Side-chain changes at the interface of a nanobody and a Crp-type protein

The starting design was a nanobody that sat across a helix and the adjoining loop of its target, an HTH crp-type domain-containing protein from an unclassified Synechococcus. All structures and binding outcomes described here were computed, and none was measured.

Target sequence: MSIQVIDGFIRLSAHHGDQIPETTLALMSPMEGGGFLHPKTCNLQLEALSETTLTIQYGQELISQQDDFLTEWLMALHVVRHPVKAEERLFNLLKLLVYRLGRRTREGCTLSFLLSHSRLAEIIGTTRSTVSRSMGKLRENGFISIEESKGLLTIKD

Starting nanobody: EVQLLESGGGLVQPGGSLRLSCAASGRPLSELFTAWFRQAPGKERELVSEINPYDRTNYADSVKGRFTISRDNSKNTLYLQMNSLKPEDTAVYYCNAFDVSGFIAISYWGQGTLVTVSS

Co-folded model of the target and the binder:
């Protein structure tokens, strides 16, 4: 299976029946994509995080010999979840997101979409309320800014 | 610590071209968000162009189609090719590198190089 984002951002997730919560595997931009082996034990789902154009191709011969973007994302998300403190996991996730999916702006590095606090909690393995409190602390301490009406999150310079 | 050194600015006539260079030491630029900013007299510093670690480039509307950002990883150098220069391109141009990989996010700035477009 091969996915190439032409414009916008998408979230790749897995689910295994209604009783197991959806799990984020990767987030993708136009500079990322390629082939990967479809996991045998789950169903994959794509969610647009913005207005998105993409191509999808099926076939094992489409797998890149140099990069496996899914492996890179799984390793990065695993590393993000390593710290014991949820606030540290959250800020590391936000830094990972801007590093891979963001752009430089005057104020810092800016992500052009927002994930819900429930989605952030799913990714870092905590509760929505813990994410909400930790986001508040990161904003109060000047590490991030959020323009909700525009859907922008900035790691401040 | 990253150090950035700009060169290539100067006086040029309208319609002319210049190539700015930004030599870096301390870290590979390929791991950082890198950008050119400019500040004209009496104006705020503005983003001109950027290239991210995944080689995605973006340009301010005012320079799109005339300016090209690039990075030479073997020389650890960022470039800005400026073509079809206009008087409104007159500014001090700054190289910037932004590192979001560490415990805190850190920005590094060069000293700036002056570009004057005048007949």

Residues were numbered sequentially along each chain, without an antibody scheme. The binder's Phe33 lay against target Val98, Tyr99, Gly102, Arg103, Arg104 and Cys109. Binder Phe37, Glu50, Asn96 and Phe98 also surrounded target Arg104, while framework Glu44 formed a salt bridge with target Arg106. The CDR3 backbone hydrogen-bonded to target Lys95.

The first variant combined p.Glu31Asp and p.Arg56Trp. Binder Glu31 had grazed target Tyr99, and Arg56 had hydrogen-bonded to the backbone of target Leu101 and Gly102. Predicted binding was improved, and this variant became the current lead. Asp31 remained peripheral, whereas Trp56 rested on target Met31. Hydrophobic packing may have outweighed the lost hydrogen bonds, although neither change was tested alone.

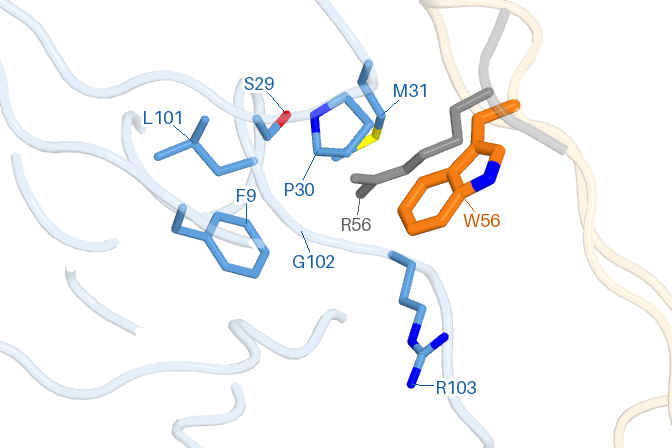
The p.Arg56Trp change near target Met31, Leu101 and Gly102, with the old side chain gray, the new one orange and target residues blue. In every panel, a dashed line is a polar contact in that particular model; the description keeps to bonds found in a majority of the models.

In CDR3, p.Asn96Trp replaced a side chain that hydrogen-bonded to target Arg104. Computed binding went down sharply. No reliable bound arrangement emerged, plausibly because an indole could not fit where the small amide had met the arginine.

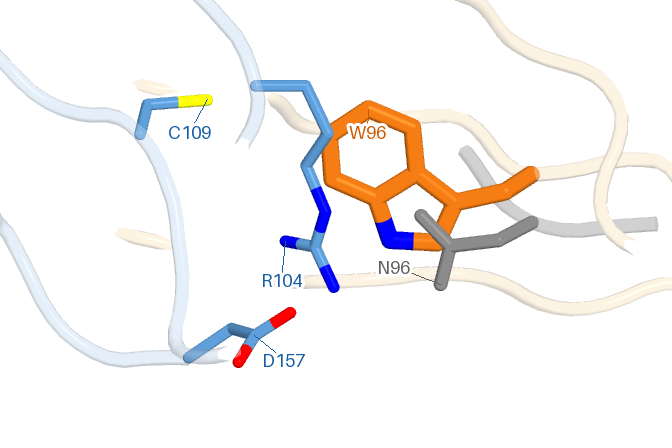
The p.Asn96Trp change beside target Arg104, Cys109 and Asp157.

The change p.Asp31Ile replaced an acid that only brushed target Tyr99. It was predicted to be neutral and was not retained. Isoleucine made equally little contact, suggesting a tolerant position at the rim.

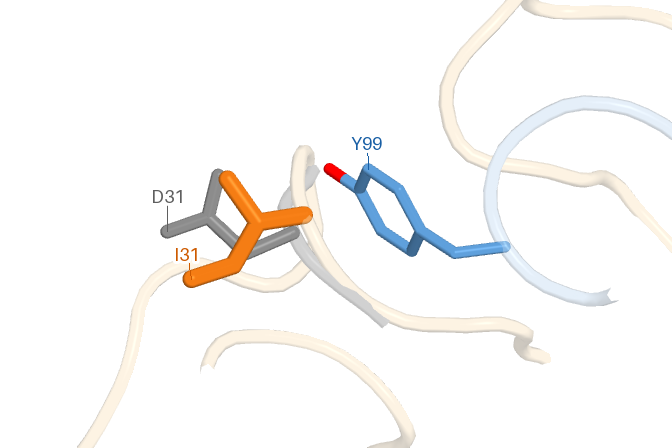
The p.Asp31Ile change beside target Tyr99.

Next, p.Phe33Asp and p.Pro53Met altered the ring spanning the target's helix and loop, and a proline resting on target Tyr99. Predicted affinity was much lower, and the complex could not be modelled with confidence. Burying a carboxylate in place of Phe33 was a likely cause, but the methionine could also have contributed.

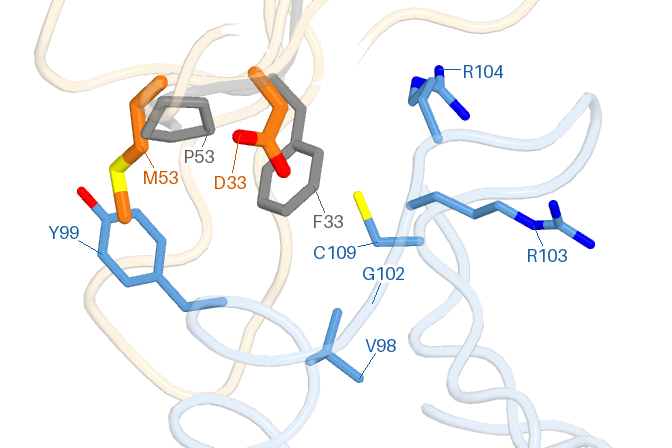
The p.Phe33Asp and p.Pro53Met variant laid onto the earlier pose, near target Val98, Tyr99 and Arg104.

With p.Phe98Gly, the binder gave up a ring that contacted target Arg104, Gly108, Cys109 and Asp157. The change was predicted to weaken binding and was discarded. Glycine scarcely reached target Arg104, binder Phe33 lost contact with that arginine, and binder Ser107 lost its hydrogen bond to target Asp157. The ring probably both filled space and supported its neighbours.

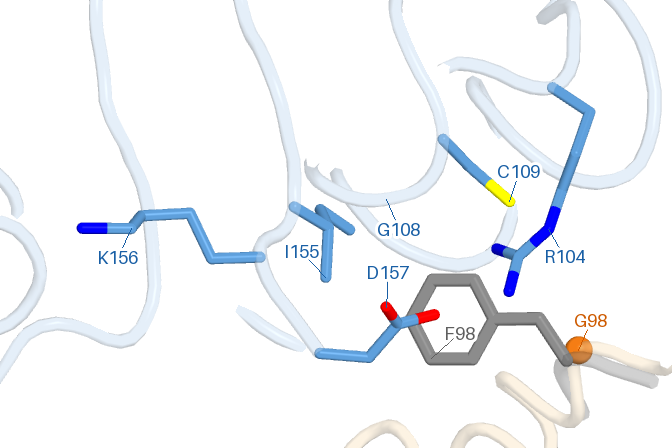
The p.Phe98Gly change near target Arg104, Gly108, Cys109 and Asp157.

The proline against target Tyr99 was then changed alone, by p.Pro53Trp. Computed binding went up, making this the current lead. Trp53 lay against target Tyr99 and Arg100 and hydrogen-bonded to the Tyr99 backbone. The indole offered a broad surface and a hydrogen-bond donor that proline lacked, which may explain the gain.

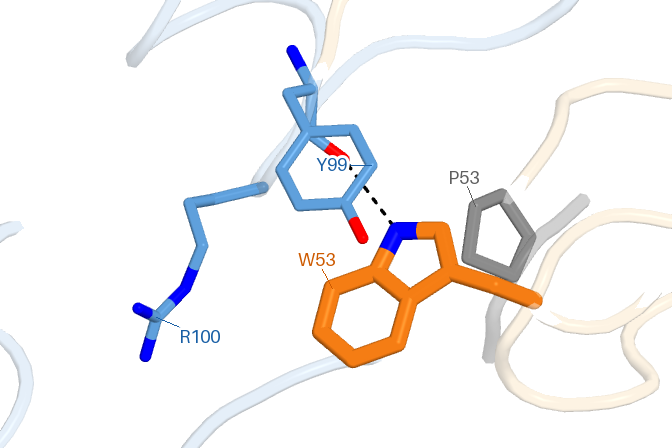
The p.Pro53Trp change beside target Tyr99 and Arg100.

The change p.Glu50Tyr replaced an acid lying against target Arg104. It was predicted to be strongly deleterious, and the binder's placement became uncertain. A bulky, uncharged ring presumably suited this arginine-rich loop less well than a carboxylate.

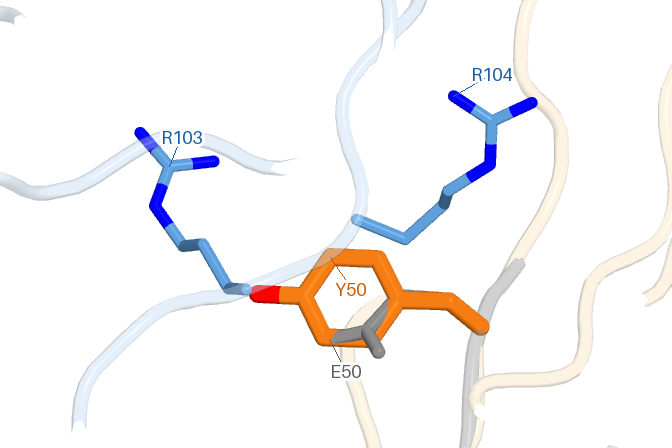
The p.Glu50Tyr variant laid onto the earlier pose, near target Arg103 and Arg104.

Another variant paired p.Asp31Tyr, at the fringe of target Tyr99, with p.Phe98Trp, in the patch around target Arg104 and Cys109. Predicted binding was greatly reduced, leaving no dependable contacts to inspect. Since position 31 had tolerated isoleucine, crowding by Trp98 seemed the likelier cause, though it was not isolated.

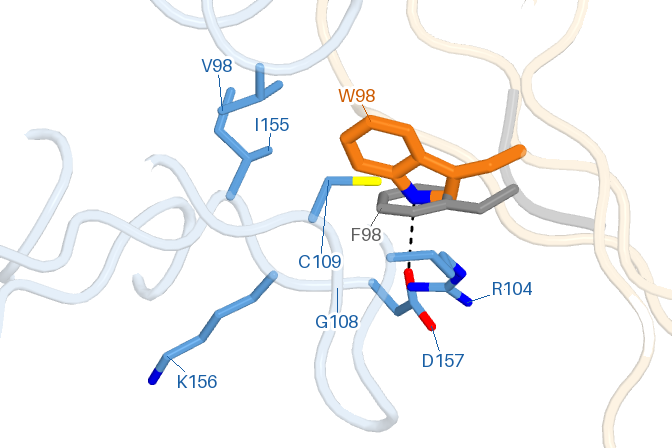
The p.Phe98Trp change near target Arg104, Cys109 and Asp157.

The changes p.Asn52Thr, p.Trp53Lys, p.Trp56Arg and p.Phe103Arg came together. Binder Asn52 had grazed target Met31, and the tryptophans had covered target Tyr99, Arg100, Pro30 and Met31. Binder Phe103 had touched target Val79, Val80 and Asn92, with a backbone hydrogen bond to Lys95. Computed binding fell steeply. Thr52 made little contact, Lys53 kept only target Tyr99, Arg56 still met target Pro30 and Met31, and the binder's Arg103 kept only the backbone bond. Exchanging aromatic surface for positive charge probably suited this basic site poorly.

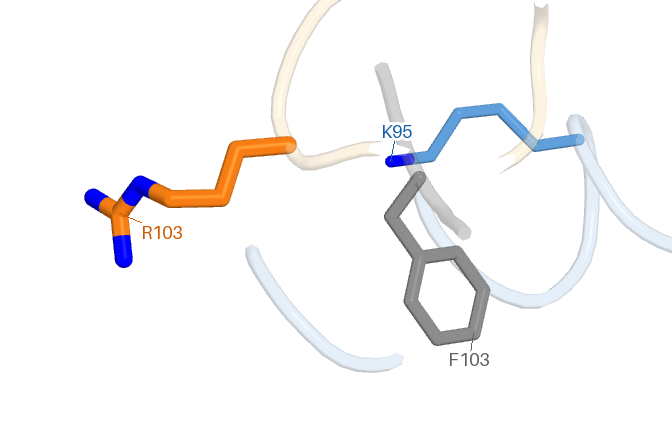
The p.Phe103Arg change beside target Lys95, with the old binder laid onto the new pose.

The next variant carried p.Glu50Asp, p.Phe98Met, p.Ile104Ala and p.Ser107Tyr. Binder Glu50 and Phe98 had flanked target Arg104, Ile104 had skimmed target Lys95, and Ser107 had hydrogen-bonded to target Asp157. Predicted affinity was far lower, and no credible complex resulted. Disturbing the partners of both Arg104 and Asp157 may have been responsible.

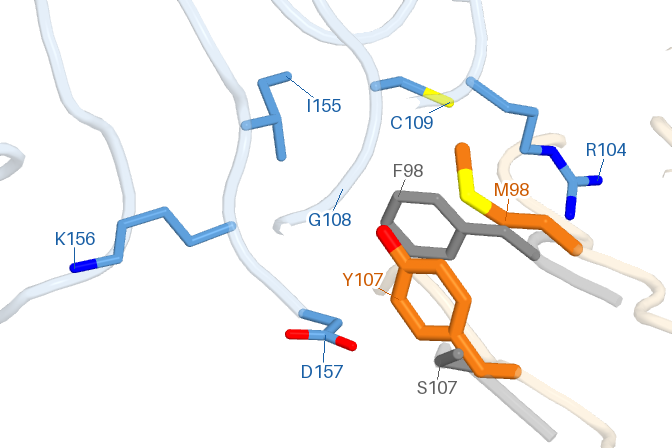
The p.Phe98Met and p.Ser107Tyr changes near target Arg104, Cys109 and Asp157.

The set p.Phe33Leu, p.Tyr54Phe, p.Phe103Tyr and p.Ser107Thr followed. Besides the central Phe33 ring, it altered Tyr54 against target Met31 and Glu32, Phe103 against target Val79 and Val80, and Ser107 against target Asp157. It was predicted to weaken binding severely. Without a trustworthy structure the cause remained open, although both variants lacking Phe33 had now fared badly.

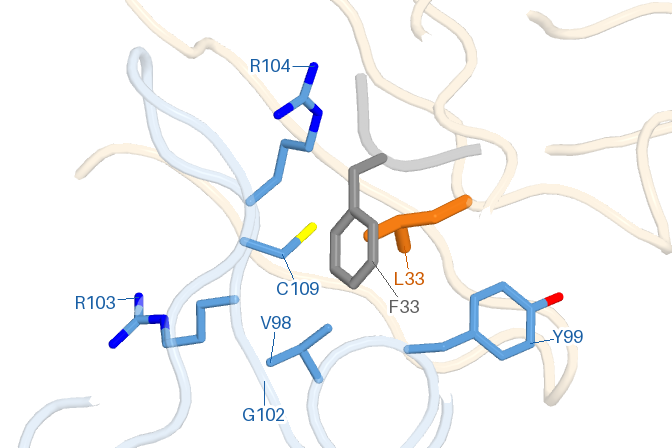
The p.Phe33Leu change near target Val98, Tyr99 and Arg104.

A further variant combined p.Tyr54Arg, p.Ser101Leu, p.Phe103Pro and p.Ala105Pro. Binder Tyr54 and Phe103 had the contacts just described, Ser101 lay on target Tyr99, and Ala105 hardly reached target Ile155. The combination was predicted to be beneficial and became the current lead. Arg54 hydrogen-bonded to the backbone of target Met31, Leu101 met target Lys95 and Tyr99, and Pro105 nestled against target Phe91, Lys95 and Ile155. Pro103 preserved the backbone bond to Lys95. Target Arg103 also gained a salt bridge with binder Glu50 and a hydrogen bond with the Thr57 backbone. Added nonpolar packing and a stiffer CDR3 were plausible contributors.

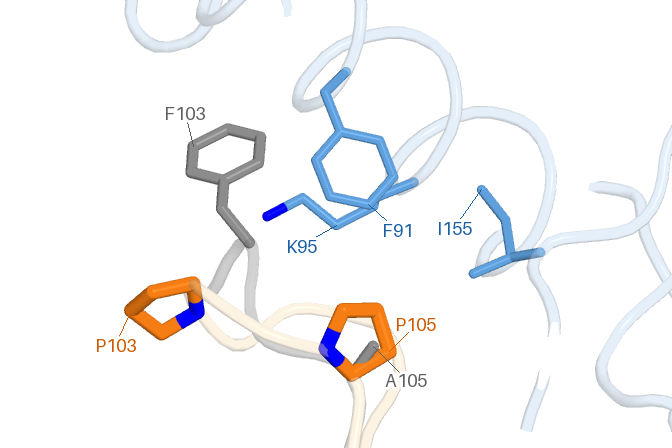
The p.Phe103Pro and p.Ala105Pro changes near target Phe91, Lys95 and Ile155, with the old binder laid onto the new pose.

The reversions p.Leu101Ser and p.Pro105Ala shortened side chains covering target Phe91, Lys95, Tyr99 and Ile155. Predicted binding was reduced, so the current lead stood. Ser101 made no stable contact and Ala105 only brushed Ile155, supporting a packing role for the pair without separating their contributions.

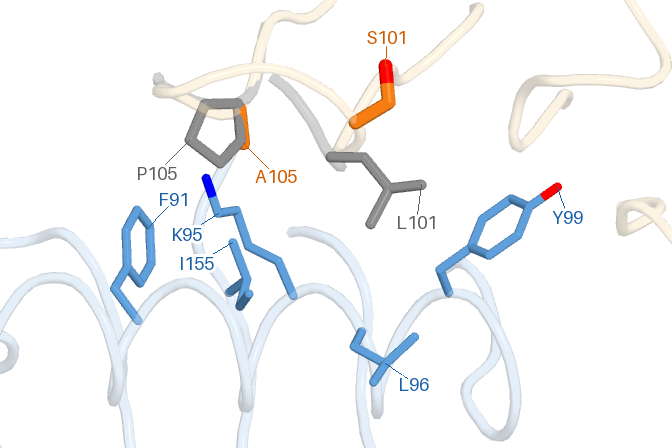
The p.Leu101Ser and p.Pro105Ala changes near target Phe91, Lys95, Tyr99 and Ile155.

The pair p.Trp53Pro and p.Thr57Ile replaced the indole on target Glu32, Tyr99 and Arg100, and the threonine whose backbone bonded to target Arg103. Predicted binding was essentially unchanged, and neither change was kept. Pro53 touched only Tyr99 and Ile57 had no lasting contact. Binder Arg54 gained a salt bridge with target Glu32, perhaps compensating, though it also approached the like-charged Arg100. The advantage of Trp53 thus appeared to depend on its neighbours.

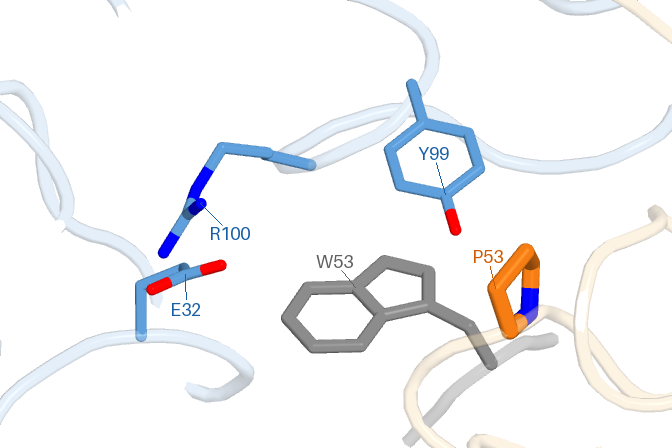
The p.Trp53Pro change near target Glu32, Tyr99 and Arg100.

The change p.Asn58Asp replaced an amide in marginal contact with target Arg103. It was predicted to be neutral and was not adopted. Asp58 settled against that arginine, but the contacts did not explain why the complementary charge brought no gain.

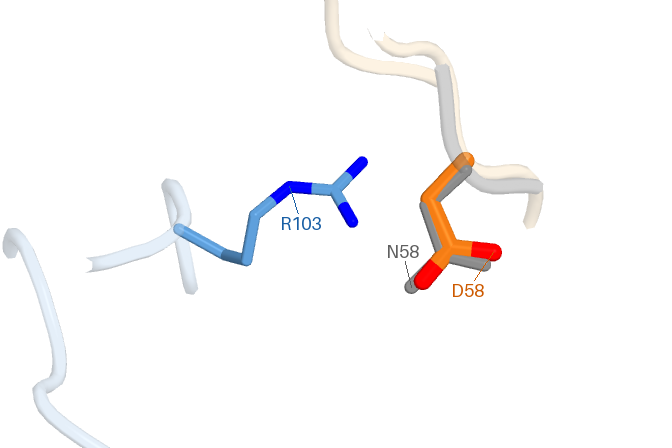
The p.Asn58Asp change beside target Arg103.

The best design overall carried p.Glu31Asp, p.Pro53Trp, p.Tyr54Arg, p.Arg56Trp, p.Ser101Leu, p.Phe103Pro and p.Ala105Pro. Its predicted affinity was far higher than that of the starting design, and its interface was modelled with confidence.

Final nanobody: EVQLLESGGGLVQPGGSLRLSCAASGRPLSDLFTAWFRQAPGKERELVSEINWRDWTNYADSVKGRFTISRDNSKNTLYLQMNSLKPEDTAVYYCNAFDVLGPIPISYWGQGTLVTVSS

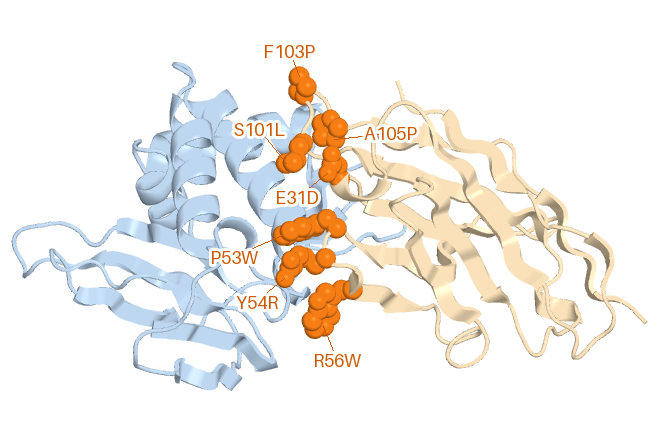
The final complex, with the target pale blue, the binder pale orange and side chains that differ from the start as orange spheres.

Against this target, the predictions favored preserving the binder's core around target Arg104: phenylalanines at 33 and 98, glutamate at 50 and a small hydrogen-bonding amide at 96. Single changes supported all of these except Phe33. Binder Glu44 and Ser107 supplied polar contacts to target Arg106 and Asp157, but were never tested alone.

Around that core, the predictions favored nonpolar packing, with binder Leu101 and Pro105 on the target's Phe91, Lys95, Tyr99 and Ile155. Less certainly, they favored tryptophan at binder position 56 against target Met31, and at 53 against target Tyr99. Binder positions 31 and 58 showed some tolerance. The changes to avoid were bulky rings at 50 or 96, replacement of either core phenylalanine, and wholesale exchange of aromatic residues for positive ones against an already basic surface.